A lone tryptophan stands out on the helical surface considered here, among leucines, threonines, a histidine and several charged residues. The target is a hemerythrin-like domain-containing protein from Neisseriaceae, and the binder is a 120-residue nanobody. None of these binders has been made or assayed, so all structures and binding effects are predictions.

Target sequence: MKPLKRHPTLVPLSQEHHHTLALCTRILREPNANHQTDITAHFIDLEKHFLKEETLFAPLWDKLPDATLRQRFEHEHATLRQLFREAQFDDAQWNQTFATLLRDHARFEERELFEALAKYALPPIQAA

Starting nanobody: QLQLVESGGGLVQAGGSLRLSCTASGRPLYMGWFRQGPGKEREFVARIIVGVGGPYYADSVKGRFTISRDNAKNTLYLQMNSLKSEDTAVYYCAAQKSSSGLGEGYIDSWGKGTRVTVSS

Numbering runs sequentially along each chain and follows no antibody scheme. Each candidate is built from, and compared with, the best design so far, called the parent.

The first candidate carries V52T/G54V/G105D. The starting nanobody has no reliable placement on the target, so the old residues have no assignable contacts. The prediction is enhanced binding, and this candidate becomes the parent. Thr52 now grazes target Leu83 and Val54 grazes target Gln82, while Asp105 makes no consistent contact. This comparison alone cannot divide the credit.

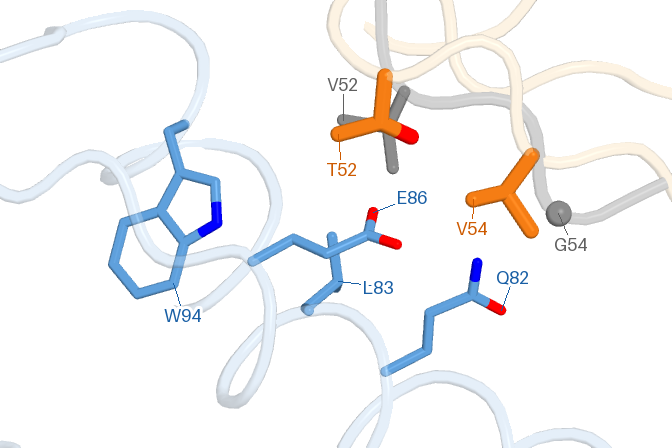
V52T and V54's introduction by G54V near target Gln82, Leu83, Glu86 and Trp94, with old side chains gray, new ones orange and target residues blue. Dashes in these pictures mark polar contacts in a single prediction; only those that persist from model to model count as bonds in the text.

P28S/Y30Q/S99D replaces Pro28, which forms a backbone hydrogen bond with target Gln93; Tyr30, which brushes target Thr97 and Leu101; and Ser99, which brushes target Thr100 and Asp104. After these substitutions, the binder is expected to bind far more loosely. No dependable complex emerges. Repulsion between the new aspartate and target Asp104 is one possible contributor.

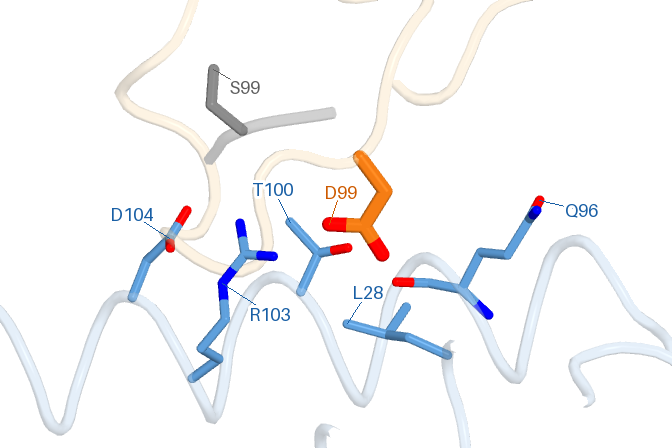
S99D laid onto the parent's pose, near target Thr100, Arg103 and Asp104.

Y30M changes only the tyrosine at the edge of target Thr97 and Leu101. With it, the modelled complex seems much more loosely bound. The nanobody has no clear placement. Such light contacts hardly explain the loss, though the ring may help shape the binding loops.

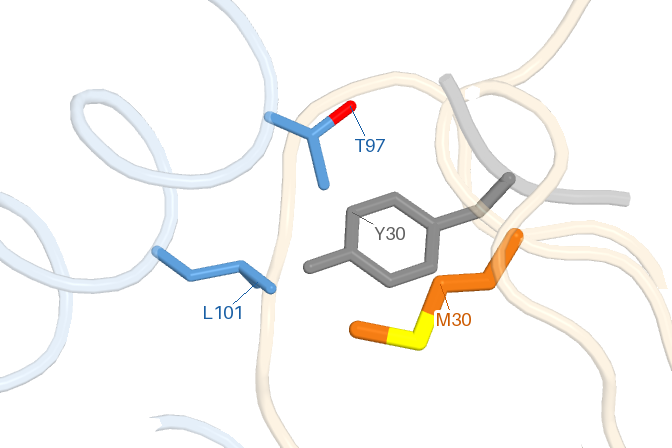
Y30M near target Thr97 and Leu101.

In V54H/Y56N/S100L, the outgoing valine grazes target Gln82 and the tyrosine rests against target His75. The serine lies against target Leu101 and makes backbone and side-chain hydrogen bonds with target Asp104. The combination greatly weakens predicted binding, leaving the interface undefined. Leucine cannot supply a hydroxyl and asparagine offers no aromatic face, so either change could contribute.

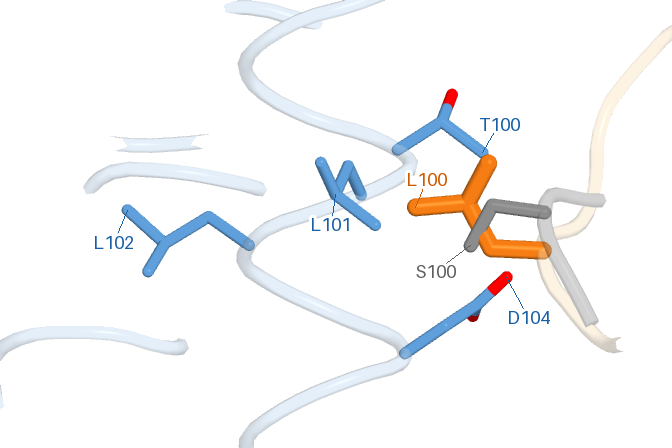
S100L laid onto the parent's pose, near target Thr100, Leu101 and Asp104.

R27T/S100R/Y106W alters the same serine, along with Arg27, which leans on target Gln93, and Tyr106, which skims target Arg72 and Glu112. The computed outcome for target engagement is a large loss. No new contacts can be assigned. Arginine might complement target Asp104 in charge yet be too long for the serine's place.

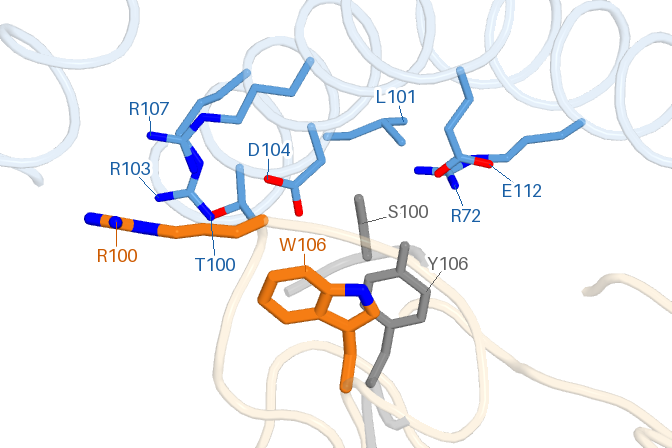
S100R and Y106W laid onto the parent's pose, near target Arg72, Asp104 and Glu112.

Consider R27L/I49L/S98L. Arg27 meets target Gln93, Ile49 lightly touches target Thr79 and Thr97, and Ser98 has a backbone hydrogen bond with target Arg103. The prediction is sharply reduced binding, with no settled orientation. Replacing polar loop residues with leucines may disturb the loops, although the individual effects are unresolved.

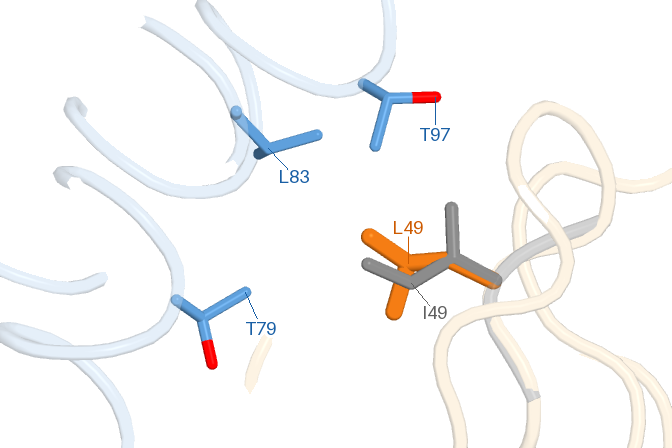
I49L laid onto the parent's pose, near target Thr79, Leu83 and Thr97.

S99V/G101Y/L102E changes a lightly engaged stretch: Ser99 grazes target Thr100 and Asp104, Gly101 grazes target Arg72, and Leu102 has no regular partner. Afterward, the binder is expected to hold far more loosely. Its position becomes uncertain, perhaps because this loop needs small residues to turn close to the target.

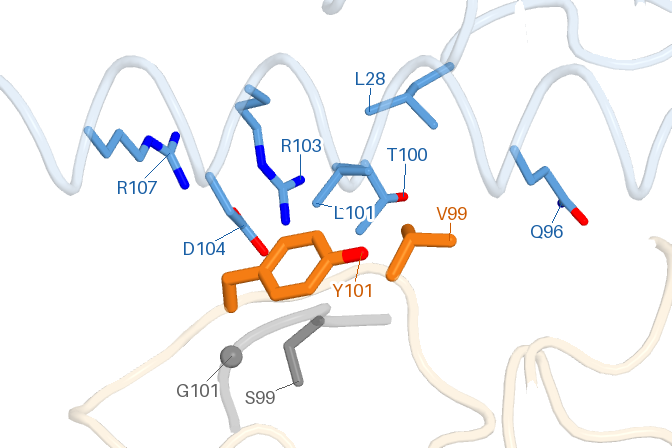
S99V and G101Y laid onto the parent's pose, near target Thr100, Arg103 and Asp104.

T52V restores the starting residue where threonine just reaches target Leu83. With it, the modelled complex seems much more loosely bound, and the defined placement disappears. Threonine and valine are nearly alike in shape, so the hydroxyl probably matters, although no hydrogen bond to the target accounts for it.

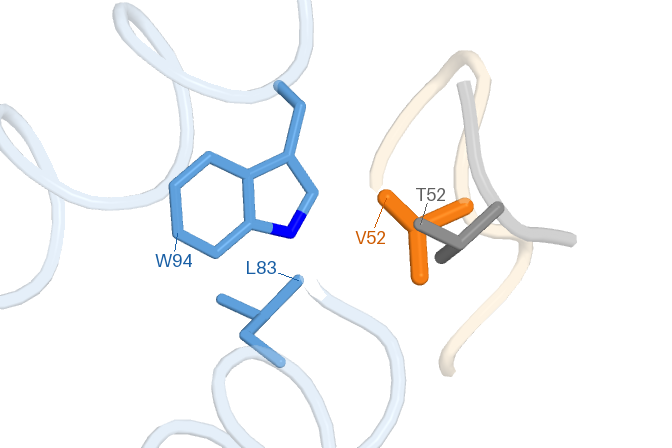
T52V near target Leu83 and Trp94.

L29F enlarges a leucine that sits against target Gln96, Thr97 and Thr100. It greatly strengthens predicted binding, and this candidate becomes the parent. The nanobody shifts, bringing Phe29 against target Thr97 and Leu101, and Ile49 firmly onto target Thr79, Leu83 and Thr97. Arg27 loses its packing on target Gln93, and Pro28 and Ser98 lose their backbone hydrogen bonds. The ring apparently favors an orientation whose nonpolar packing outweighs those losses.

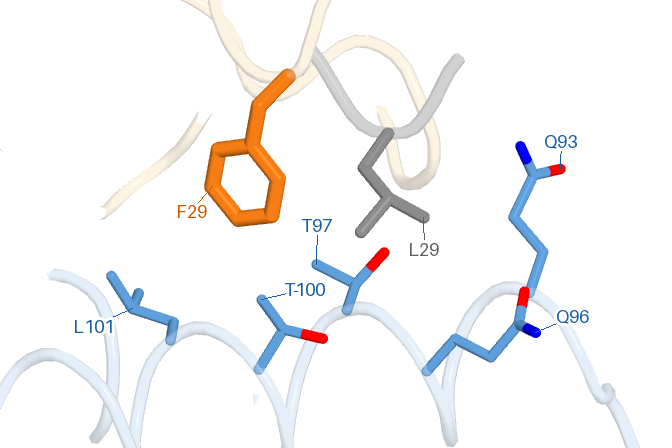
L29F near target Gln96, Thr97, Thr100 and Leu101.

F29L/I49L/S99P changes both of those newly seated residues and Ser99, which now hydrogen-bonds to target Asp104 and has a backbone hydrogen bond with target Arg72. The predicted outcome for engagement is a heavy loss, without a trustworthy complex. Removing the phenylalanine probably undoes its benefit, and proline may further strain the loop.

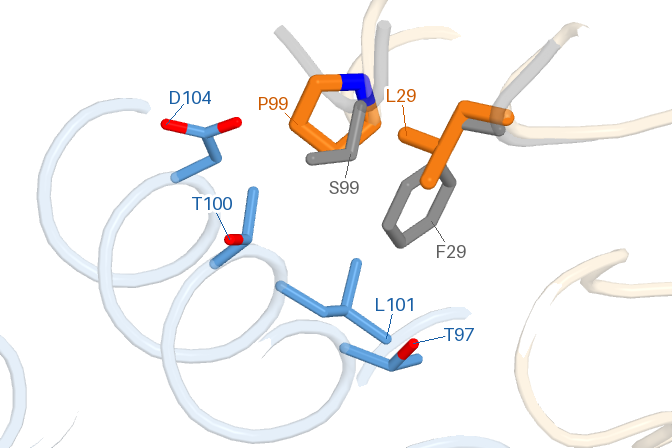
S99P and F29L laid onto the parent's pose, near target Thr97, Leu101 and Asp104.

Next comes Y30W, at a tyrosine that now rests against target His75. The prediction is greatly reduced binding. No reliable arrangement remains. Since methionine also fares poorly in the earlier parent, this position seems to need tyrosine's particular shape or hydroxyl.

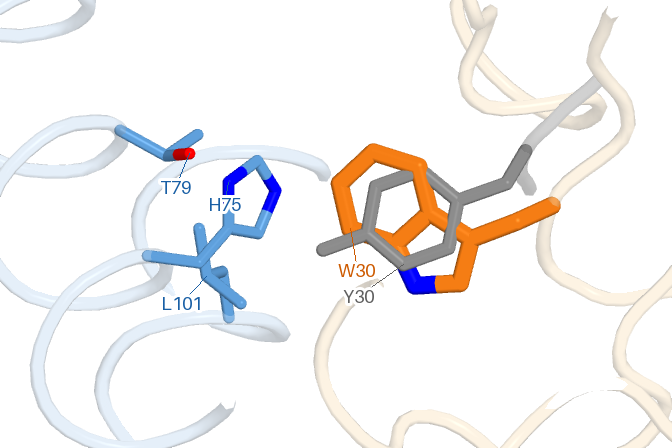
Y30W near target His75, Thr79 and Leu101.

R27S/V54L/S100K replaces Arg27, now only brushing target Gln93; Val54, seated on target Gln82 and Leu83; and Ser100, which has backbone hydrogen bonds with target Arg72 and Asp104. After these substitutions, the binder is expected to bind far more loosely. Ser27 has no lasting contact, Leu54 extends its packing to target Thr79, and Lys100 lies against target Asp104 without the hydrogen bonds. Ile49 also loses its packing on target Thr79 and Leu83, suggesting that the longer side chains prop the surfaces apart.

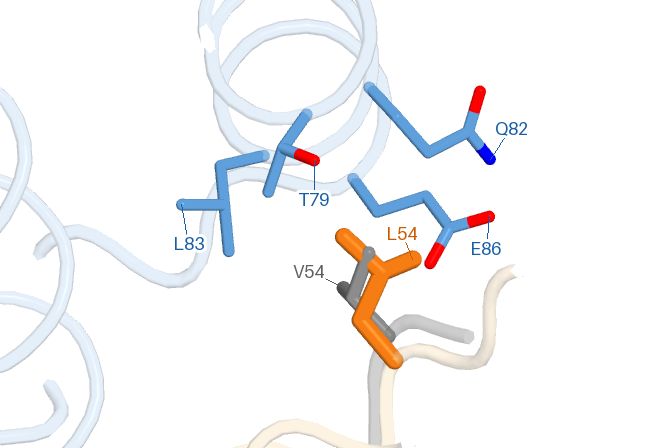
V54L near target Thr79, Gln82, Leu83 and Glu86.

F29L/S99W/G101W exchanges the ring on target Thr97 and Leu101, the serine bonded to target Arg72 and Asp104, and the glycine beside that arginine. The modelled complex seems much more loosely bound and has no definite geometry. Crowding by the tryptophans may compound the loss of binder Phe29.

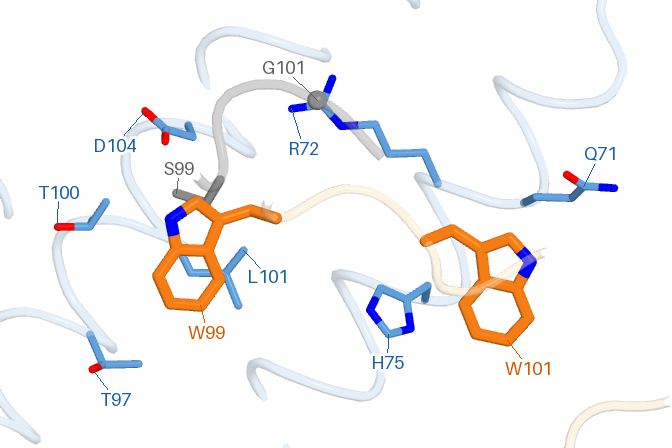
S99W and G101W near target Arg72, His75, Leu101 and Asp104.

S99H isolates the serine that bonds to target Arg72 and Asp104. It severely weakens predicted binding, and the nanobody cannot be placed with confidence. Histidine can form hydrogen bonds, but its ring probably cannot fit where serine's short hydroxyl does.

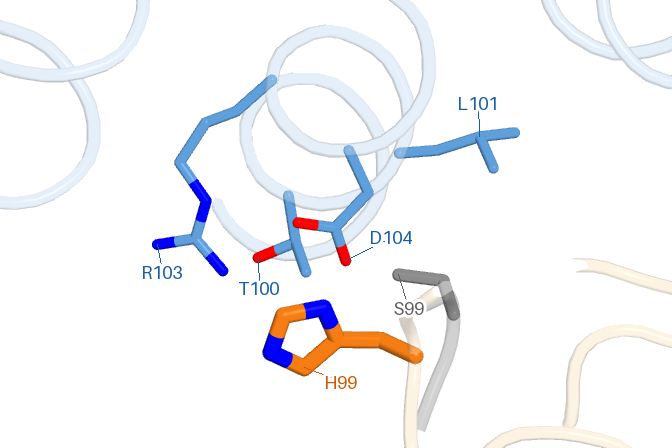
S99H laid onto the parent's pose, near target Thr100, Leu101 and Asp104.

L102G removes a side chain lying against target Arg72 and His75. The computed outcome for engagement is a large loss, with no dependable interface. Leucine likely covers the nonpolar parts of those residues, whereas glycine leaves them bare and makes the loop more flexible.

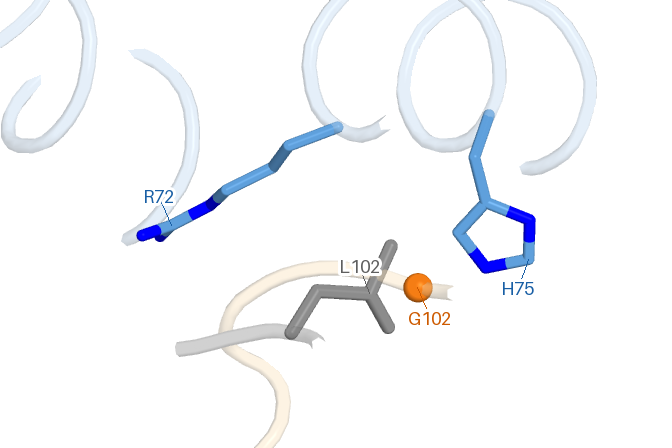
L102G near target Arg72 and His75.

Now take I49L alone, where isoleucine presses on target Thr79, Leu83 and Thr97. The prediction is essentially unchanged binding, and the parent stays. Leucine keeps the same partners, and binder Ser99 gains packing against target Asp104. In this parent, the patch appears to accept either branching pattern.

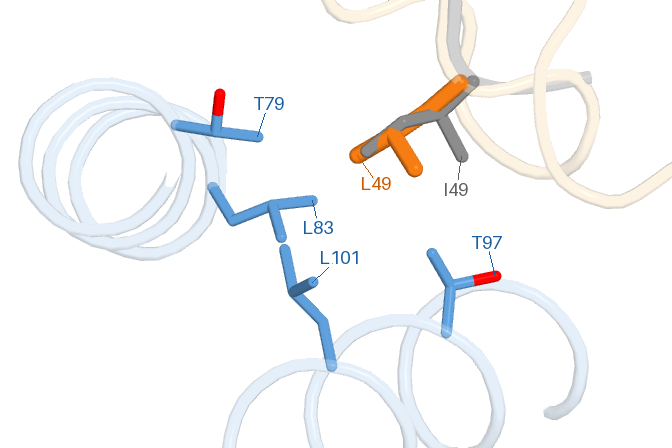
I49L near target Thr79, Leu83, Thr97 and Leu101.

R47S shortens an arginine that both lies against target His75 and hydrogen-bonds to it. Afterward, the binder is expected to bind far more loosely. No convincing placement survives, plausibly because serine is too short to make either interaction.

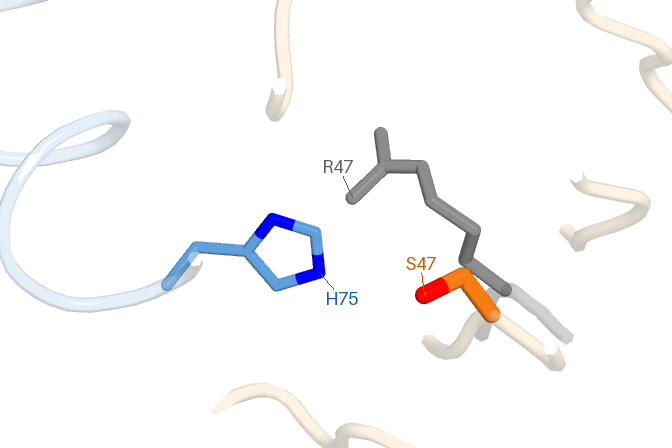
R47S near target His75.

The best design overall carries L29F/V52T/G54V/G105D. Its predicted binding is far better than that of the start, and its interface is modelled with moderate confidence.

Final nanobody: QLQLVESGGGLVQAGGSLRLSCTASGRPFYMGWFRQGPGKEREFVARIIVGTGVPYYADSVKGRFTISRDNAKNTLYLQMNSLKSEDTAVYYCAAQKSSSGLGEDYIDSWGKGTRVTVSS

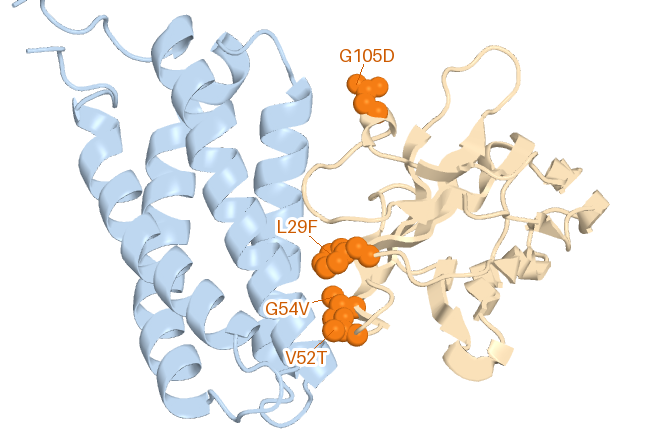
The whole final complex, with the target pale blue, the binder pale orange and side chains that differ from the start as orange spheres.

The predictions favor a binder that covers target Thr79, Leu83, Trp94, Thr97 and Leu101 with closely fitting, largely nonpolar side chains. On the nanobody, this means phenylalanine at 29, isoleucine or leucine at 49, and threonine in preference to valine at 52. Binder Val54 adds packing on target Gln82 and Leu83, although neither its contribution nor that of binder Asp105 is isolated.

Around target His75, the models favor the reach and hydrogen bonding of binder Arg47, the ring of Tyr30 and the aliphatic side chain of Leu102, with Tyr56 alongside. At target Arg72 and Asp104, they favor small, hydrogen-bonding serines at binder positions 99 and 100, though the evidence for 100 comes only from combined substitutions. The changes they disfavor are adding bulk at binder positions 99 to 101, replacing Tyr30 with methionine or tryptophan, and trimming the side chains at 47 and 102.